The surface this binder covered was made mostly of strands and loops, with many aromatic and aliphatic side chains and a few polar ones among them. It belonged to a chitin-binding type-2 domain-containing protein from Hermetia illucens. All structures and binding effects described here were predicted, and none were measured.

Target sequence: MAGSKGLLAFAFTLLLSNGIKAYKFEEPKCETAEEHYIMYPASDPRSFYVCLPDGNPRLVECDAGHVFVNDEQVYGCAPFSLWPCNKNVVPIDCSGADRDTLVRAQDPHNYWICAAPNGTPTELPCPDGKGFVKNSTHMGCISWDGWSC

Starting binder, a 64-residue minibinder: MILKIKVKKEDGEIYADVEGYEVLELPVSEKEEIGIAILYKFLRNKETKRIIFVSPVVPLEELN

Predicted complex (target, then binder):
Amino acid sequence: MAGSKGLLAFAFTLLLSNGIKAYKFEEPKCETAEEHYIMYPASDPRSFYVCLPDGNPRLVECDAGHVFVNDEQVYGCAPFSLWPCNKNVVPIDCSGADRDTLVRAQDPHNYWICAAPNGTPTELPCPDGKGFVKNSTHMGCISWDGWSC
Amino acid sequence: MILKIKVKKEDGEIYADVEGYEVLELPVSEKEEIGIAILYKFLRNKETKRIIFVSPVVPLEELN
Repeated sequence: MAGSKGLLAFAFTLLLSNGIKAYKFEEPKCETAEEHYIMYPASDPRSFYVCLPDGNPRLVECDAGHVFVNDEQVYGCAPFSLWPCNKNVVPIDCSGADRDTLVRAQDPHNYWICAAPNGTPTELPCPDGKGFVKNSTHMGCISWDGWSC
Repeated sequence: MILKIKVKKEDGEIYADVEGYEVLELPVSEKEEIGIAILYKFLRNKETKRIIFVSPVVPLEELN
């Protein structure tokens, strides 16, 4: 046996178009061998479930600076820069529009605040189990179960 | 879309082959406590030249 290992094949499935909303943020059942080592979304986007050979799902954190993505061009733990939810996340501007507000960070667990008027921006974490949202009706840290970009 | 990734290890190096794609080697992240590894890859479709990023999970025992 040259090398040390035989052929290992893994299948990835991308749901085209608007299939992203079809995923549930709950444990996969891991009932079949075809599910082994398949990655599934978790409510915290920095984590994913993987089905292990013993039939048990395992919640796993992506490496620091990564989030789980499943779209046409990205599958698995990907850097924040490749996450579609970060498309419109820009650096905080404490000398202008952002001086009196909070701004979402690329890490969905974090947000930016201006330490003082026109001061140096500071990146702060939400409490454990929460991510930052800012939209027309909400601004603040919310449990991952209710989080969306 | 379904991608099949063939992984092998030779002389301490990990190689991946994906039919129809050129594979750019990237770091491996080992999760020893769980017995898995995450393989980071950029894949360029040989026909369309489109690039995708994938980080599949493989069993650590397959990487020795």

At the start, the binder's sixth strand paired its backbone with target Gln73 and Tyr75, while its first strand lay along the target's N-terminal segment. Every swap below was made in the binder.

In round 1, here is what p.Ile5Tyr, p.Ile52Val and p.Pro56Ile did: they sharply lowered predicted affinity relative to the start. Binder Ile5 and Pro56 had rested against target Phe12, and Ile52 against target Gln73. The variant could not be placed reliably, so any crowding by tyrosine or gap left by valine remained conjecture.

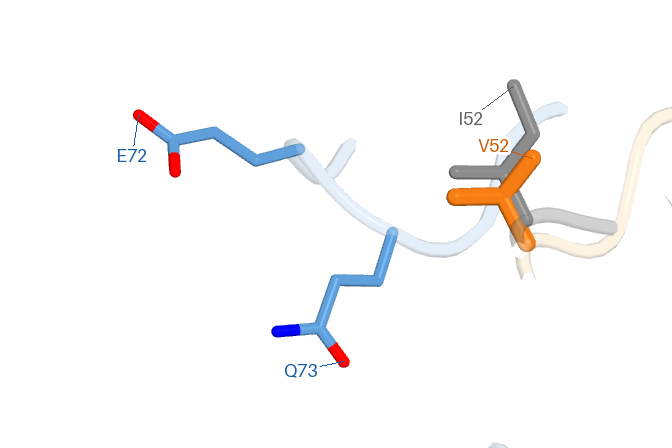
The p.Ile52Val swap is shown near target Glu72 and Gln73, with the old side chain gray, the new one orange and target residues blue. Only one of the repeated predictions is pictured each time, with dashes for its possible hydrogen bonds; the text counts only contacts that most of the models share.

Carrying p.Ile2Lys, p.Ile34Leu and p.Pro56Ile, the modelled complex of round 2 appeared more stable than the starting one. Binder position 2 traded target Ala11 for Thr13 and Leu15, while loop residue Leu34 kept target Val60 but let go of Leu52 and Arg58. Binder Ile56 reached target Leu14 as well as Phe12, plausibly extending the nonpolar contact. No swap could be credited alone, and all three were carried forward in the best design so far.

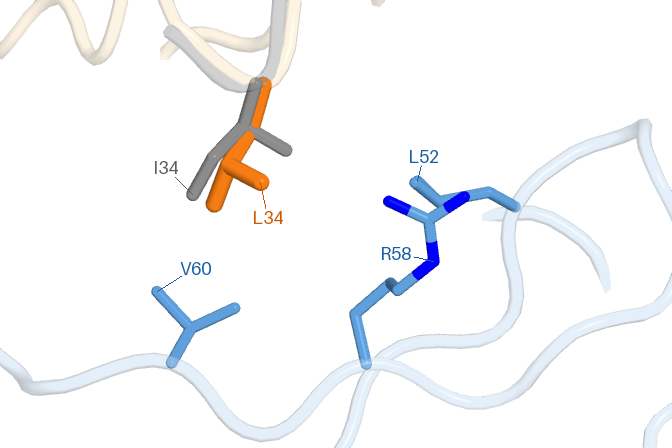
The p.Ile34Leu swap is shown with target Leu52, Arg58 and Val60.

In round 3, the variant with p.Ile52Ser, p.Ser55Asn and p.Val57Asp behaved computationally as a severely compromised binder. All three swaps fell in the sixth strand, where Ser55 had hydrogen-bonded to the backbone of target Tyr75 and Cys77, and Val57 had nestled among target Tyr37, Met39, Phe48 and Val50. No dependable pose emerged, but burying a carboxylate in that hydrophobic patch would probably be costly.

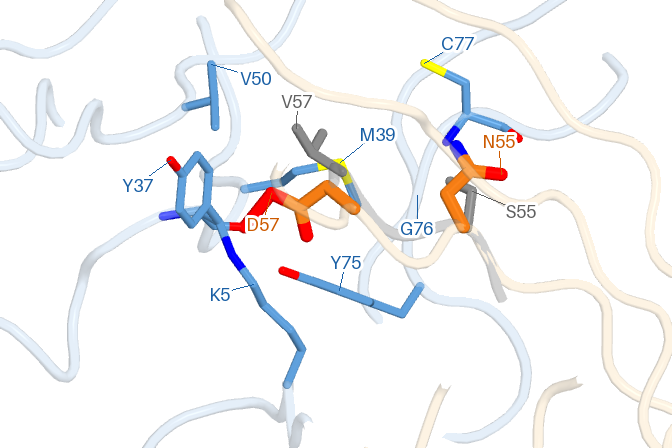
The p.Ser55Asn and p.Val57Asp swaps appear with target Lys5, Tyr37, Met39, Val50, Tyr75, Gly76 and Cys77.

As for p.Val7Ala, p.Glu13Lys and p.Pro27Ala in round 4, predicted binding suffered badly. Binder Val7 had paired its backbone with target Phe10 and leaned on Phe10 and Phe12, whereas alanine only grazed target residues 8 to 10. That loss may have mattered in this design. Binder positions 13 and 27 had no lasting contact before or after, though they could have affected the fold.

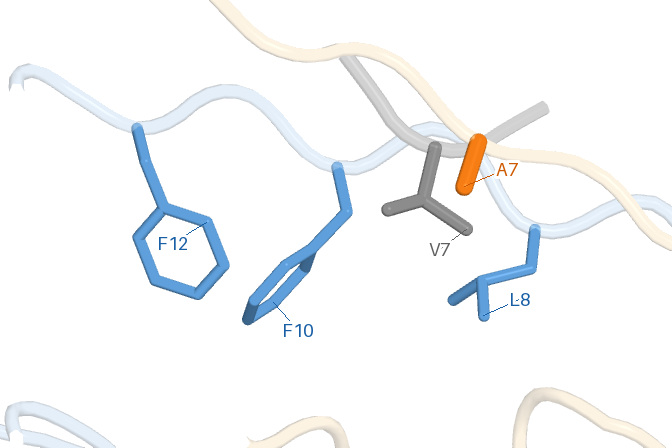
The p.Val7Ala swap is shown beside target Leu8, Phe10 and Phe12.

In round 5, p.Ile5Trp, p.Phe42Trp and p.Val54Met strongly disfavored binding in the model. Binder Ile5 had paired with the backbone of target Phe12 and touched Leu14, but tryptophan merely brushed Leu8 and Phe12. Binder Trp42 still met target Leu82, while position 54 moved from target Leu14 to Tyr75. The pose shifted and the first strand lost its pairing with target Leu14 and Leu16, suggesting that the added bulk fitted poorly.

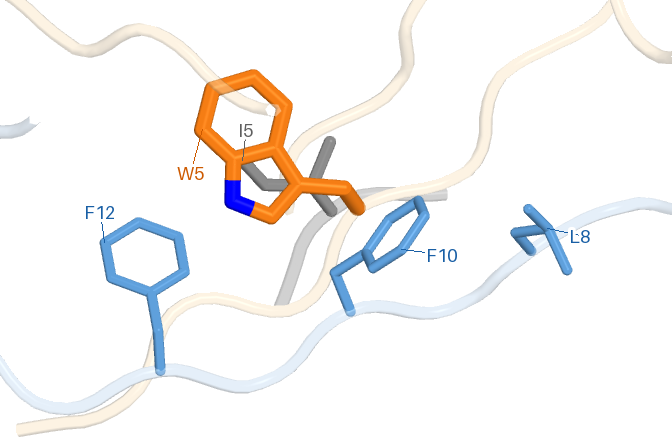
The p.Ile5Trp swap is shown with target Leu8, Phe10 and Phe12, the old binder laid onto the new pose.

For round 6, with p.Lys4Asn, p.Lys9Ile and p.Ala16Phe, expected binding was weaker than that of the best design so far. Both lysines had made only glancing contact. Binder Asn4 now hydrogen-bonded to target Thr13, Ile9 paired with and leaned on target Leu8, and position 16 stayed off the interface. However, binder Val54, Val58 and Glu62 lost target Leu14, Phe12 and Phe10 respectively, which may have outweighed the gains.

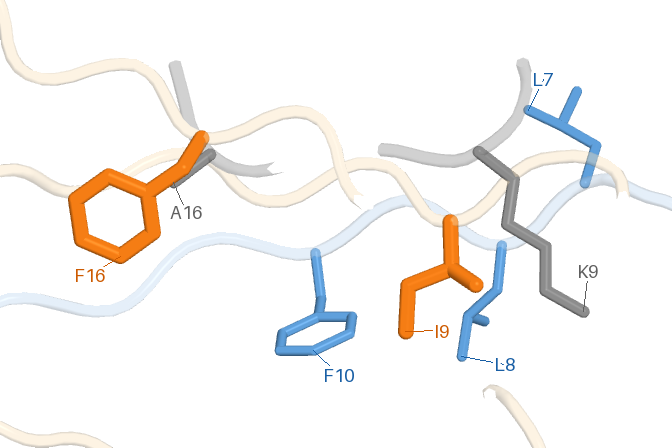
The p.Lys9Ile and p.Ala16Phe swaps appear with target Leu7, Leu8 and Phe10.

Round 7 brought p.Ile5Tyr, p.Val7Ala and p.Pro59Asp, and their effect was a steep drop in predicted affinity. Binder Pro59 had sat against target Phe10 and Tyr37, aromatic neighbors that would offer an aspartate little compensation for lost water. The other swaps altered the first strand where it met target Phe10, Phe12 and Leu14. With the pose uncertain, these effects could not be separated.

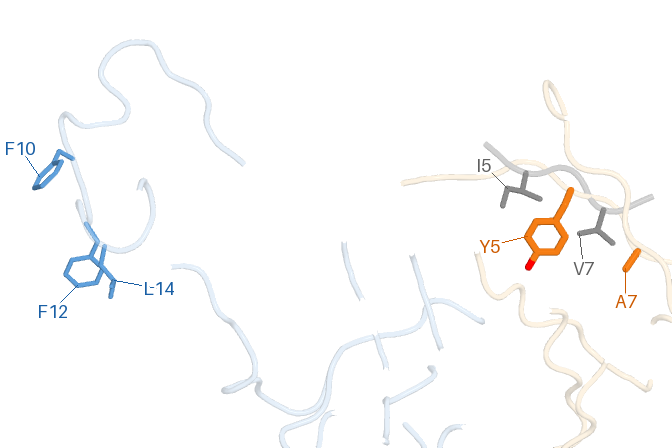
The p.Val7Ala and p.Ile5Tyr swaps appear with target Phe10, Phe12 and Leu14.

With p.Val7Ala, p.Ile52Val and p.Pro59Asp, the computed complex of round 8 looked far less stable than the best design so far. Again no trustworthy placement emerged. Binder Ile5 was intact this time, so keeping it did not offset shorter side chains facing target Phe10 and Gln73 together with a charge beside target Tyr37.

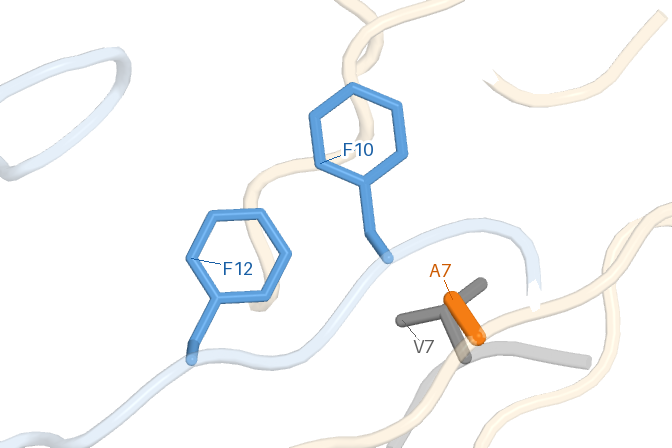
The p.Val7Ala swap is shown near target Phe10 and Phe12, the variant laid onto the earlier design's pose.

Round 9's variant, p.Lys9Met with p.Leu34Tyr and p.Val57Phe, was modelled as a much poorer binder. Binder Lys9 had only skimmed target Gly6 and Leu7, while Leu34 had touched target Val60. The new arrangement was unresolved, but phenylalanine may have been too large for the space valine occupied among target Tyr37, Met39, Phe48 and Val50.

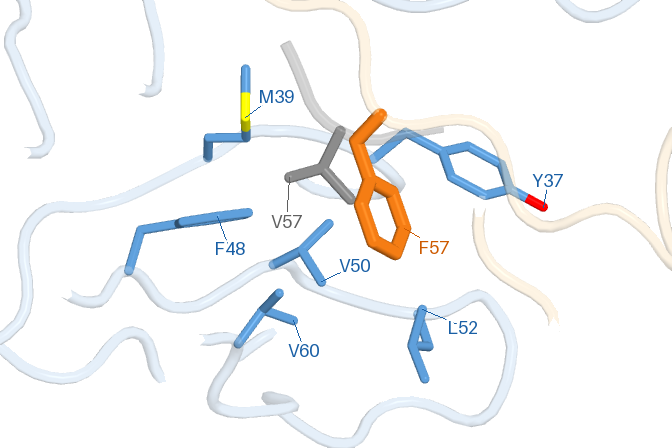
The p.Val57Phe swap is shown among target Tyr37, Met39, Phe48, Val50, Leu52 and Val60.

Under p.Glu10Tyr, p.Ala16Ile and p.Phe53Tyr in round 10, predicted binding suffered. Binder Tyr10 found new contacts with target Ala2 and Lys5, and position 16 again made none. Binder Tyr53 kept its backbone pairing and its contacts with target Ala78, Pro79 and Leu82, but lost Val74. Binder Phe42 also left target Leu82, so the added hydroxyl may have unsettled this nonpolar cluster.

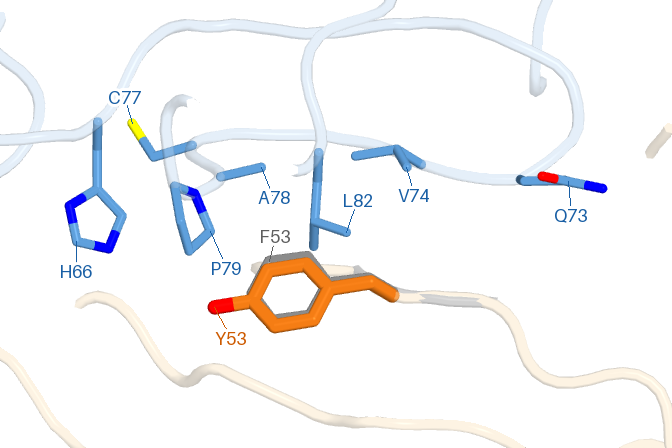
The p.Phe53Tyr swap appears with target His66, Gln73, Val74, Cys77, Ala78, Pro79 and Leu82.

In round 11, p.Lys2Ile, p.Ile5Gln and p.Leu34Ile weighed heavily against predicted binding. Binder Ile34 regained target Leu52, but positions 2 and 5 lost all lasting contact, and the first strand's pairing with target Phe10, Phe12 and Leu14 came apart. Since the other two swaps restored starting residues, suspicion fell on glutamine, a polar replacement in a nonpolar setting, though it was not tested alone.

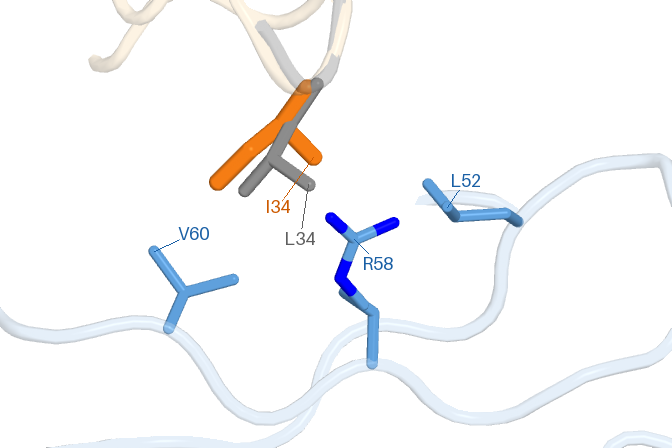
The p.Leu34Ile swap is shown with target Leu52, Arg58 and Val60.

For the p.Val7Met, p.Lys31His and p.Val57Ser variant of round 12, expected binding was on par with the best design so far, which was retained. Binder Met7 preserved valine's contacts. Binder His31 replaced a salt bridge to target Asp63 with a hydrogen bond and gave up Val60 and Glu61. Binder Ser57 kept target Met39 and hydrogen-bonded to the backbone of Tyr37, perhaps compensating for the lost hydrophobic contact.

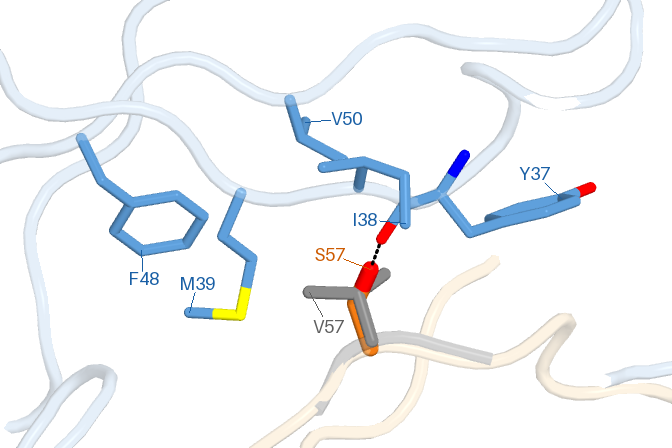
The p.Val57Ser swap is shown among target Tyr37, Ile38, Met39, Phe48 and Val50.

Here is what p.Leu34Tyr, p.Ile51Leu and p.Val57Ile did in round 13: they lowered predicted affinity. Binder Tyr34 added target Arg58 to Val60, position 51 still just brushed target Gln73, and Ile57 kept valine's partners. Binder Val7 lost target Phe12, but the contacts did not clearly explain the decline.

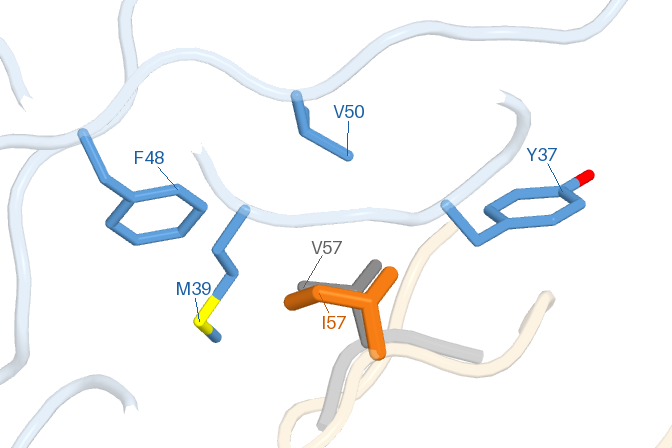
The p.Val57Ile swap is shown among target Tyr37, Met39, Phe48 and Val50.

Carrying p.Val7Ala, p.Glu33Asp and p.Ile56Asp, round 14's modelled complex appeared much less stable than the best design so far. Binder Asp56 abandoned target Phe12 and Leu14, hovering near Tyr37 and Met39, while Ala7 lost its contacts and position 33 still had none. The pose shifted and the first strand lost its hold on target Thr13, Leu14 and Leu16. A charge replacing a hydrophobic contact was a plausible cause.

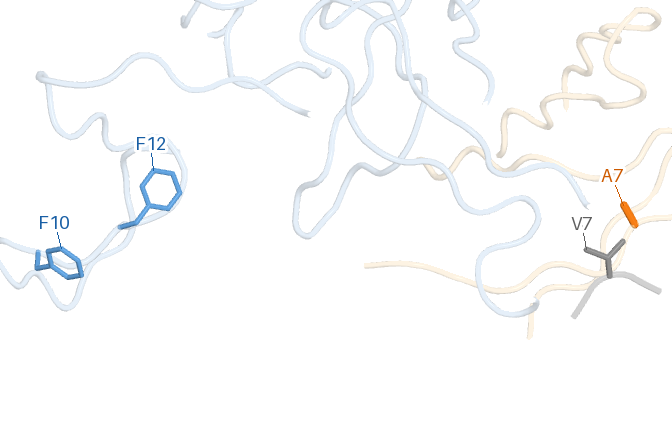
The p.Val7Ala swap is shown beside target Phe10 and Phe12.

In round 15, the variant with p.Lys41Met, p.Arg50Lys and p.Val58Trp behaved as an improved binder in the prediction. Binder Lys50 reached target Gln73, where arginine had made no lasting contact, and position 41 stayed off the interface. Binder Trp58 met target Phe10 instead of Phe12, a pairing of aromatic side chains that may have helped, although the first strand lost contacts, including Val7's pairing with target Phe10. All three swaps entered the best design so far.

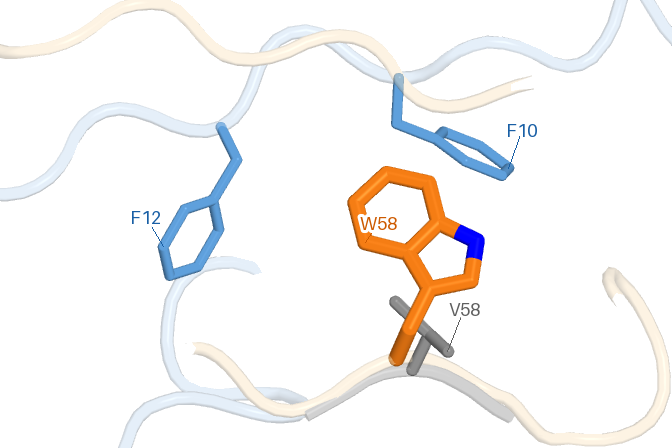
The p.Val58Trp swap is shown with target Phe10 and Phe12.

On p.Val7Ala, p.Glu33Asp and p.Trp58Val in round 16, predicted binding was essentially unaffected, and the swaps were not kept. Binder Val58 lost target Phe10, while Ala7 formed the backbone bond to it that Val7 now lacked. Position 33 remained out of contact. Alanine was thus tolerable at position 7 in this setting, and tryptophan at 58 was not indispensable.

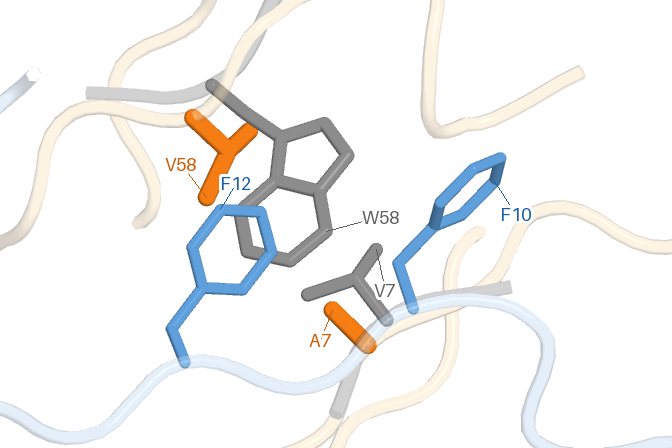
The p.Trp58Val and p.Val7Ala swaps appear with target Phe10 and Phe12.

The best design overall came from round 15 and carried p.Ile2Lys, p.Ile34Leu, p.Lys41Met, p.Arg50Lys, p.Pro56Ile and p.Val58Trp. Its predicted binding was far better than the start's, with a confidently modelled interface.

Final binder: MKLKIKVKKEDGEIYADVEGYEVLELPVSEKEELGIAILYMFLRNKETKKIIFVSIVWPLEELN

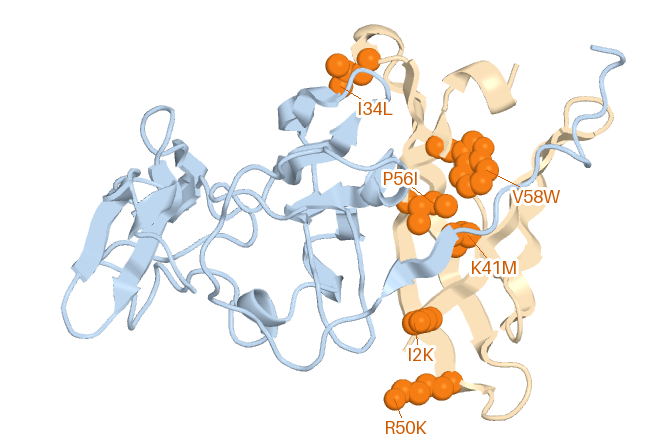
The whole final complex is shown with the target pale blue, the binder pale orange and side chains that differ from the start as orange spheres.

Taken together, the predictions favored an intact sixth strand, with binder Phe53 and Ser55 bonded to the target backbone at Gln73, Tyr75 and Cys77, and Ile52 beside target Gln73. They favored nonpolar side chains facing the target's aromatic residues: binder Ile5 and Ile56 against Phe12, Pro59 against Tyr37 and, less certainly, Trp58 against Phe10. Binder position 57 suited a small uncharged residue, valine or serine. Binder Phe42 and Phe53 covered target Leu82, Leu34 met target Val60, and Ser29, Lys31 and Tyr40 supplied polar partners for target Asp63.

The predictions disfavored variants with aspartate at binder positions 56, 57 or 59, aromatic residues or glutamine at 5, larger side chains at 57, or shorter ones at 52. Because swaps always came in groups, each of these preferences remained an inference.